# Substitutions in a minibinder against a bacterial ACP phosphodiesterase

Target, bacterial ACP phosphodiesterase: MGRITRMVLYVKCCPRSDSRTDKLATALLETLGDYYEVLDITQENLLPLDRDTLIMREAFIEQSNYSYPIFDYAKQFAFADTIVIAAPYWDLSFPAALKSYIENIYVTGLVSKYNENGAPTGLCKAKKLYYVTTSGGPYNPKFSYEYIKTISTEYFGIDETELIYVDMLDIDGFDANKILEDKIKEIKERK

Starting binder: MFEKKTKEELIEELYEIEKGMNEFLEEVAEERFGEKEDDDDEEDREKRKRQGKRFKRVIKRRFREDNLRYLRRYLSEEEAKEVLEIVEELNRQ

In silico complex, binder last:
Amino acid sequence: MGRITRMVLYVKCCPRSDSRTDKLATALLETLGDYYEVLDITQENLLPLDRDTLIMREAFIEQSNYSYPIFDYAKQFAFADTIVIAAPYWDLSFPAALKSYIENIYVTGLVSKYNENGAPTGLCKAKKLYYVTTSGGPYNPKFSYEYIKTISTEYFGIDETELIYVDMLDIDGFDANKILEDKIKEIKERK
Amino acid sequence: MFEKKTKEELIEELYEIEKGMNEFLEEVAEERFGEKEDDDDEEDREKRKRQGKRFKRVIKRRFREDNLRYLRRYLSEEEAKEVLEIVEELNRQ
Repeated sequence: MGRITRMVLYVKCCPRSDSRTDKLATALLETLGDYYEVLDITQENLLPLDRDTLIMREAFIEQSNYSYPIFDYAKQFAFADTIVIAAPYWDLSFPAALKSYIENIYVTGLVSKYNENGAPTGLCKAKKLYYVTTSGGPYNPKFSYEYIKTISTEYFGIDETELIYVDMLDIDGFDANKILEDKIKEIKERK
Repeated sequence: MFEKKTKEELIEELYEIEKGMNEFLEEVAEERFGEKEDDDDEEDREKRKRQGKRFKRVIKRRFREDNLRYLRRYLSEEEAKEVLEIVEELNRQ
């Protein structure tokens, strides 16, 4: 019997090298298992879908031909056992790179499909997805975590999502280092 | 962990992948941007021809980027670019 390969996918959308969001995500990843794979989407040069790439992707999907490297991101996402997405709280949401990544992985036949009634049916293997974020001011999950939760549970078939966050990190009177350290301690105690 | 692959194995593998992708790309381009029987307007014909050329250029660039990322699983960036250049030269024949 070989070792069971459990793959935790870390989708890293943390543009700053000293990212506080990355520190939280890394603490969480250390509790989730023996192995995780990092995909730093800020370094992947993924562009939003345009007219030409959409035409070509639709042609591959129509033939159910997913054998080319162009689908590697979608396959990686679909086959992960657990997913961690880390992105800072920007403009009430997340950085544009994460949206571009979502556009590139949202491939009918790999992450989602439609059933006989026209409703989405998820194809992703993961049972749980974590969304990790940090905010300088008060955090409102409405246009970040809630978007991720909705697309993950309703379209990708990931049964459970969890938000992990800290906020108030840039507000006078709050000790950012202590807030972050306390949250990291809380995360590590999950084991 | 990936099993190791040699440069020669990667060249052979990617040559076949790129050949298949280029053949399919030409099929798609012809289907979407090729001449139509009811194509009476010279301006529409020229626009579709320009769109087809842009389409193939954009997709070939994306294929190259995807192949480079695949090769980097096995090779350094410099080695991956070298292999990709060899594959591209072989497919120009």

Every structure and effect on binding described here came from computation rather than experiment.

## F24Q/V28I

Variant F24Q/V28I was predicted to lower affinity relative to the starting design, the initial reference. On binder helix 1, F24 had rested against target M56, A59, F60 and Q63, and V28 against M56 and A59. The variant could not be placed reliably. Polar glutamine probably suited this largely nonpolar patch poorly, although the larger isoleucine may also have crowded it.

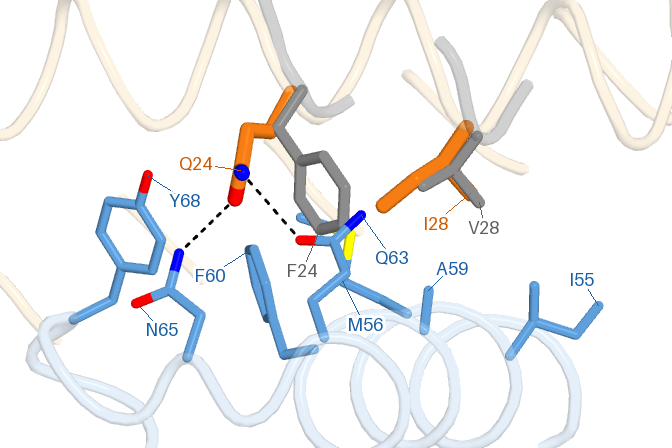
F24Q/V28I near target M56, A59, F60 and Q63, with old side chains gray, new ones orange and target residues blue. In every panel, a dashed line is a polar contact in that particular model; only those that persist from model to model count as bonds in the text.

## R32T/F33E

With R32T/F33E in place, the binder was predicted to fall far short of the reference. Binder R32 on helix 1 had leaned on target I55, which F33 only grazed. No dependable binding geometry emerged. Threonine may have lacked the reach of arginine's long hydrocarbon stem, while glutamate replaced a ring that could have supported the binder's own fold.

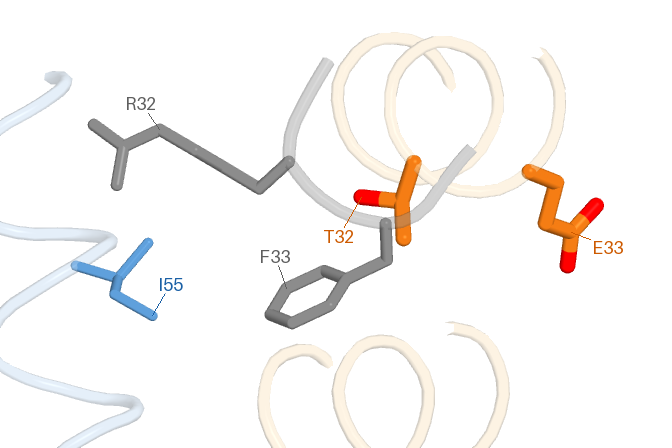
R32T/F33E near target I55, overlaid on the reference pose.

## M21F/F55M

For M21F/F55M, the model expected binding to fall sharply. Binder M21 on helix 1 had touched target Y68, and F55 on helix 2 had covered target D52, I55 and M56. The new arrangement was uncertain. Both positions stayed hydrophobic, suggesting that shape mattered at one or both.

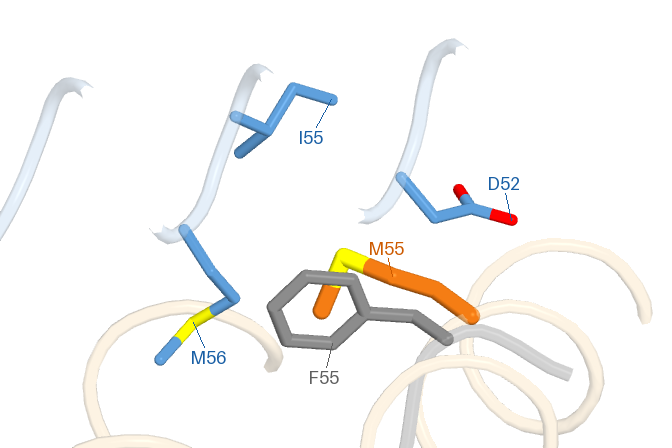
F55M beside target D52, I55 and M56.

## D66L/R73L

Predicted binding after D66L/R73L deteriorated greatly. On binder helix 2, D66 had lain against target P69 and I70, while R73 formed a salt bridge with target D72. Leucine might seem a natural partner for proline and isoleucine, yet the complex was left unresolved. The loss of either charged group could have contributed.

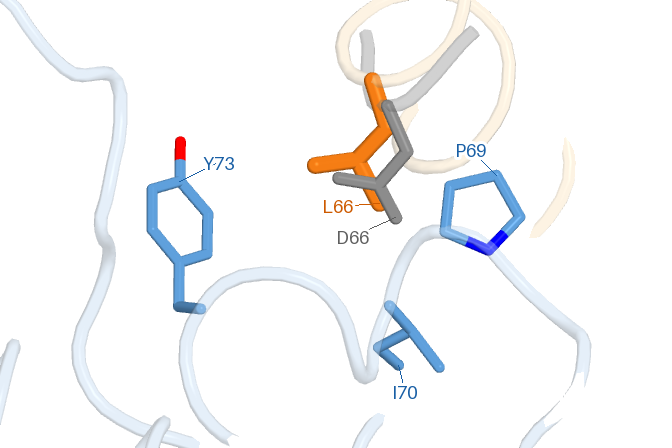
D66L beside target P69, I70 and Y73.

## I59M/D66L

The predicted call for I59M/D66L was much weaker binding, with no trustworthy pose. Binder I59 on helix 2 had fitted against target D52, T53 and M56, and flexible methionine may have filled that space less well. A second loss involving D66L cast suspicion on leucine beside target P69 and I70, without isolating its effect.

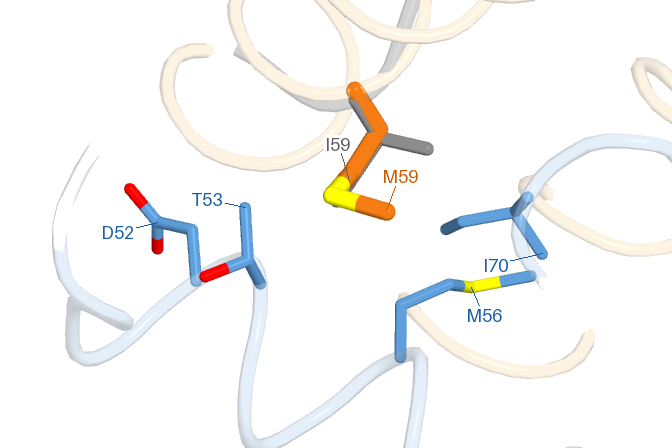
I59M near target D52, T53, M56 and I70, overlaid on the reference pose.

## F55E/R69N

F55E/R69N hurt modelled binding severely. Binder R69 on helix 2 had formed a salt bridge with target D72 and both packed against and hydrogen-bonded to target Y73. The variant's contacts could not be established, but asparagine is short and uncharged. Glutamate at binder position 55 also removed a ring and risked repelling target D52.

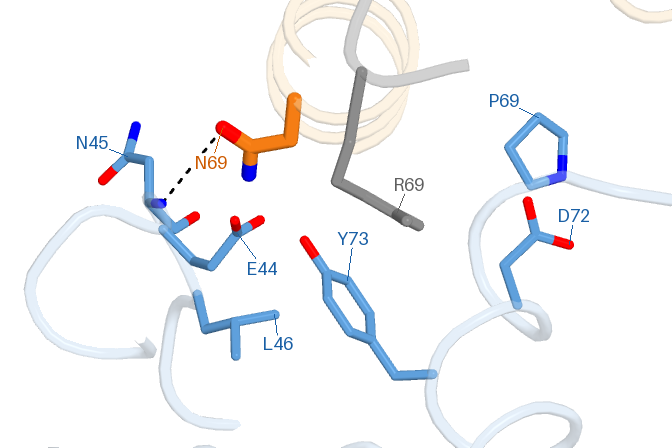
R69N near target P69, D72 and Y73.

## F55N/R69E

Variant F55N/R69E was predicted to lower affinity drastically, and its placement was again doubtful. Asparagine offered little nonpolar surface to target I55 and M56, and glutamate reversed the charge that had paired with target D72. All three replacements of binder F55 had now accompanied large losses, consistent with a need for its ring, though none was tested alone.

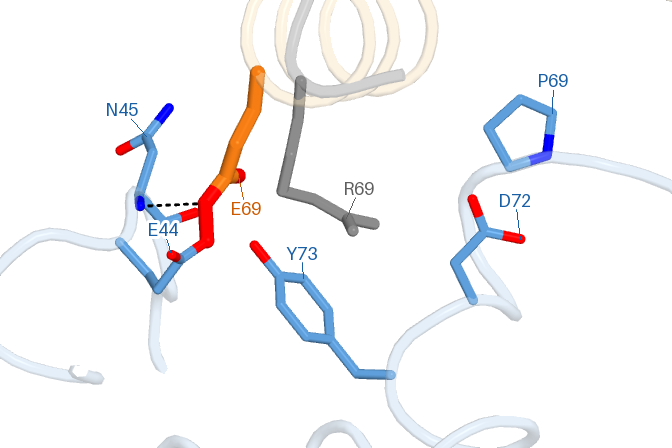
R69E near target P69, D72 and Y73.

## M21L/F24Y

With M21L/F24Y in place, the binder was expected to underperform the reference badly. Although both substitutions were conservative, no convincing complex resulted. Leucine introduced branching beside target Y68, and tyrosine added a hydroxyl where binder F24 had met target M56, A59, F60 and Q63. That patch may have had little room for an extra polar group.

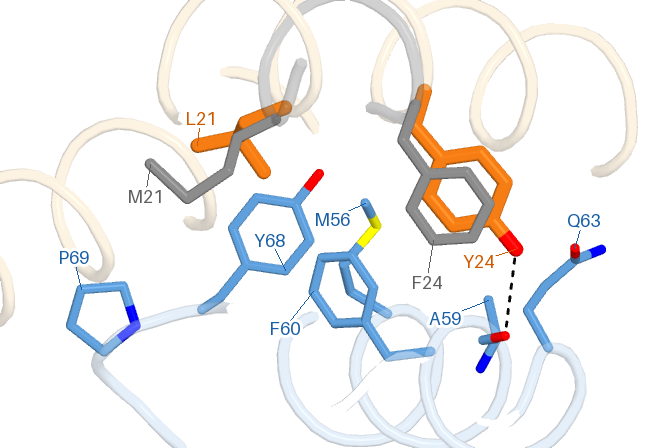
M21L/F24Y near target M56, A59, F60, Q63, Y68 and P69.

## D44E/R73Q

For D44E/R73Q, the model expected binding to hold, and the reference was retained. Binder position 44 on helix 2 had no persistent target contact with either side chain. Q73 gave up the salt bridge to target D72, suggesting that it was dispensable. Elsewhere, binder I59 lost contact with target T53, and binder R54 no longer sat close to the like-charged target R51, which may have offset the losses.

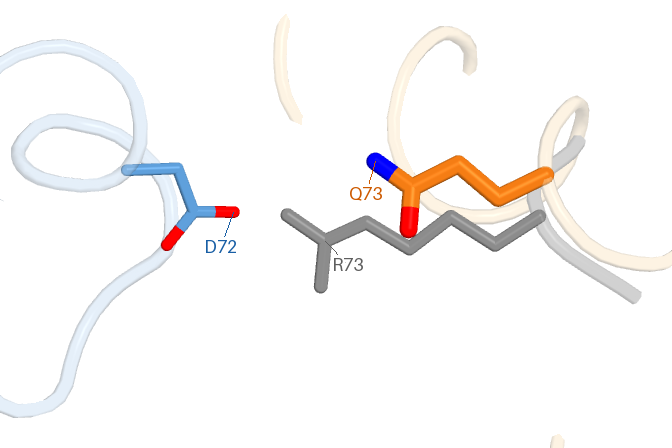
R73Q near target D72.

## R32I/R73Y

Predicted binding after R32I/R73Y deteriorated steeply, leaving no reliable pose. Binder R32 had contacted target I55, and R73 had paired with target D72. Because the R73Q variant had tolerated losing that salt bridge, likelier explanations were isoleucine's shorter, branched shape or tyrosine's bulk.

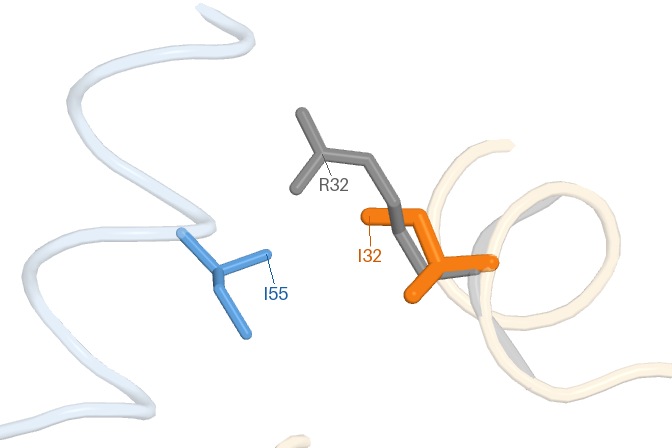
R32I near target I55, overlaid on the reference pose.

## F24W/D66N

The predicted call for F24W/D66N was greatly reduced binding. How this variant sat on the target was unclear. Tryptophan may have been too large for binder F24's place against target M56, A59, F60 and Q63. Asparagine preserved binder D66's size beside target P69 and I70 but removed its charge, whose importance the contacts did not explain.

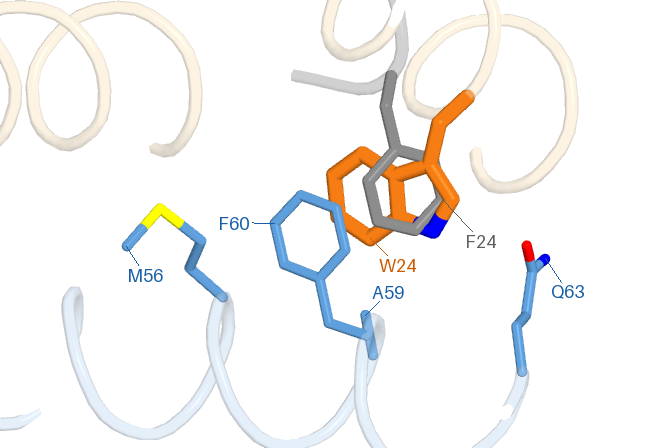
F24W beside target M56, A59, F60 and Q63.

## K7I/Y70R

K7I/Y70R helped modelled binding greatly and became the new reference. Binder position 7 on helix 1 made no lasting target contact before or after. On helix 2, Y70 had only brushed target D72, whereas R70 formed a salt bridge with it, packed against target P69 and hydrogen-bonded to the backbone of target S67, despite lying near the like-charged target K75.

Binder M21 also gained contact with target P69, and binder R72 paired with target E44. Arginine's reach, charge and hydrogen-bond donors plausibly explained the gain, although an indirect contribution from K7I remained possible.

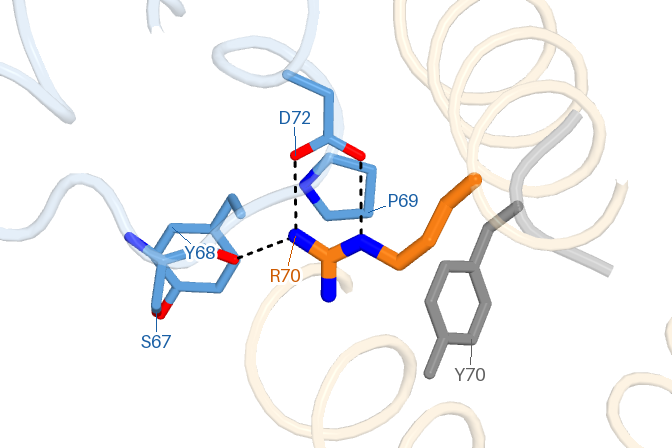
Y70R beside target S67, Y68, P69 and D72.

## Q51Y/R70V

Variant Q51Y/R70V was predicted to lower affinity markedly against the new reference. Binder position 51 on helix 2 had no steady target partner in either form. V70 still touched target P69 but lost the bonds to S67 and D72. Binder M21 also lost target P69, while binder R62 and D66 lost target I70. This supported the inference that R70's polar tip anchored the region, though Q51Y could have contributed.

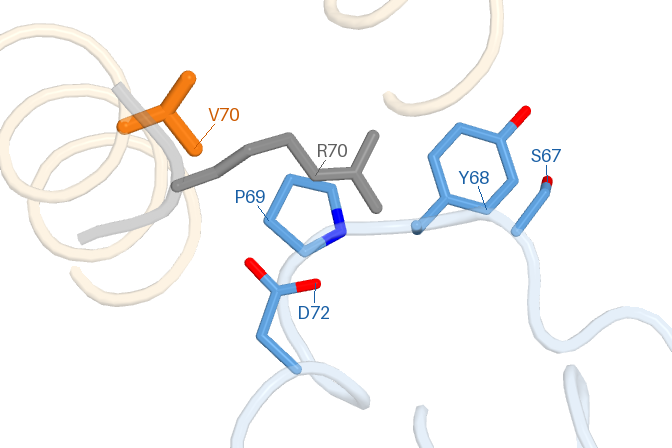
R70V beside target S67, Y68, P69 and D72.

## M21Q/F63Y

With M21Q/F63Y in place, the binder was predicted to outbind the reference, and it took over that role with K7I/Y70R retained. Binder Q21 kept contact with target Y68 but not P69, and Y63 on helix 2 lay against target F60 just as F63 had.

Binder R62 gained contact with target T53, and R70 packed against target D72 and was no longer close to K75. Meanwhile, binder L25 lost target M56, and binder R69 lost a salt bridge to target E44. Neither substitution added a contact of its own, so a subtle repositioning may have underlain the gain.

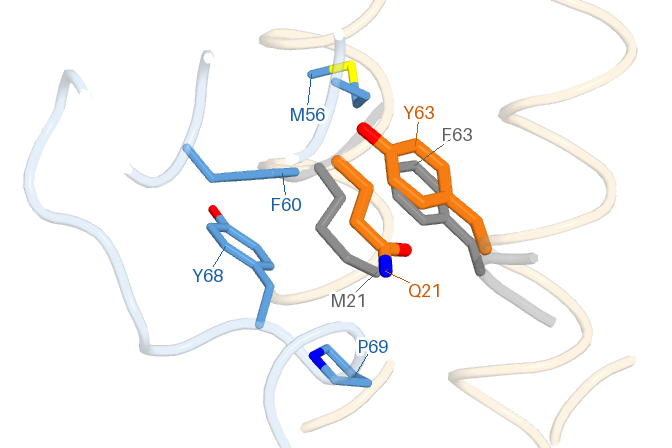
M21Q/F63Y near target M56, F60, Y68 and P69.

## R32L/Y63F

For R32L/Y63F, the model expected binding to fall far below the reference. Binder R32 had rested on target I55 and Y63 on target F60, but the variant had no well-defined pose. Phenylalanine at position 63 had been compatible with earlier references, pointing tentatively to R32L, although it may have behaved differently alongside Q21.

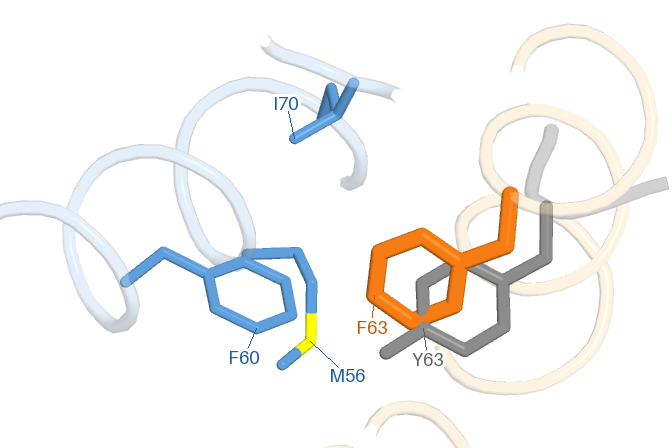
Y63F near target M56, F60 and I70, overlaid on the reference pose.

## The best design and what the target favored

The best design carried K7I/M21Q/F63Y/Y70R. It had a confidently modelled interface and was predicted to bind far better than the start.

Final binder: MFEKKTIEELIEELYEIEKGQNEFLEEVAEERFGEKEDDDDEEDREKRKRQGKRFKRVIKRRYREDNLRRLRRYLSEEEAKEVLEIVEELNRQ

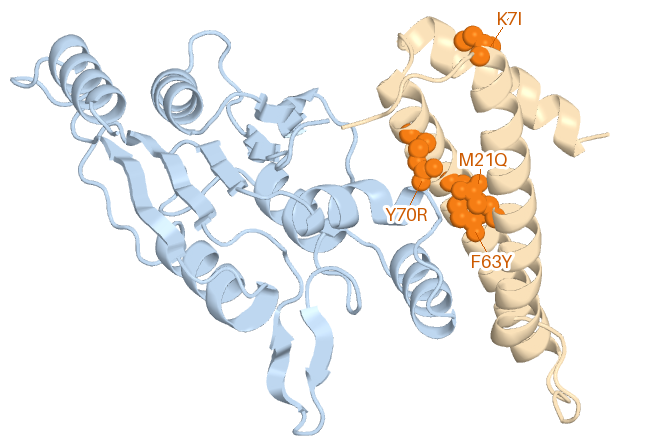
The whole final complex, with the target pale blue, the binder pale orange and side chains that differ from the start as orange spheres.

The predictions favored closely fitted nonpolar side chains around target M56. Binder F24, V28, F55 and I59 all contacted it, with F24 and Y63 meeting neighboring target F60. Phenylalanine was preferred at binder positions 24 and 55, where every replacement accompanied a loss. Binder I17 and Q21 covered target Y68, with glutamine faring better at position 21 than phenylalanine or leucine had in their respective variants.

Around that patch, the predictions favored long, positively charged side chains. The clearest case was binder R70, reaching target S67, P69 and D72. Binder R54 paired with target D52, R62 hydrogen-bonded to target N104, and R69 engaged target Y73. Binder R32, against target I55, and D66, against target P69 and I70, were also best retained, whereas position 73 tolerated glutamine.

The predictions argued against reshaping the central phenylalanines, placing acids opposite target D52 or D72, and making binder positions 32 or 66 hydrophobic simply because their neighbors were. Since every variant combined two substitutions, these preferences for individual positions remained inferences.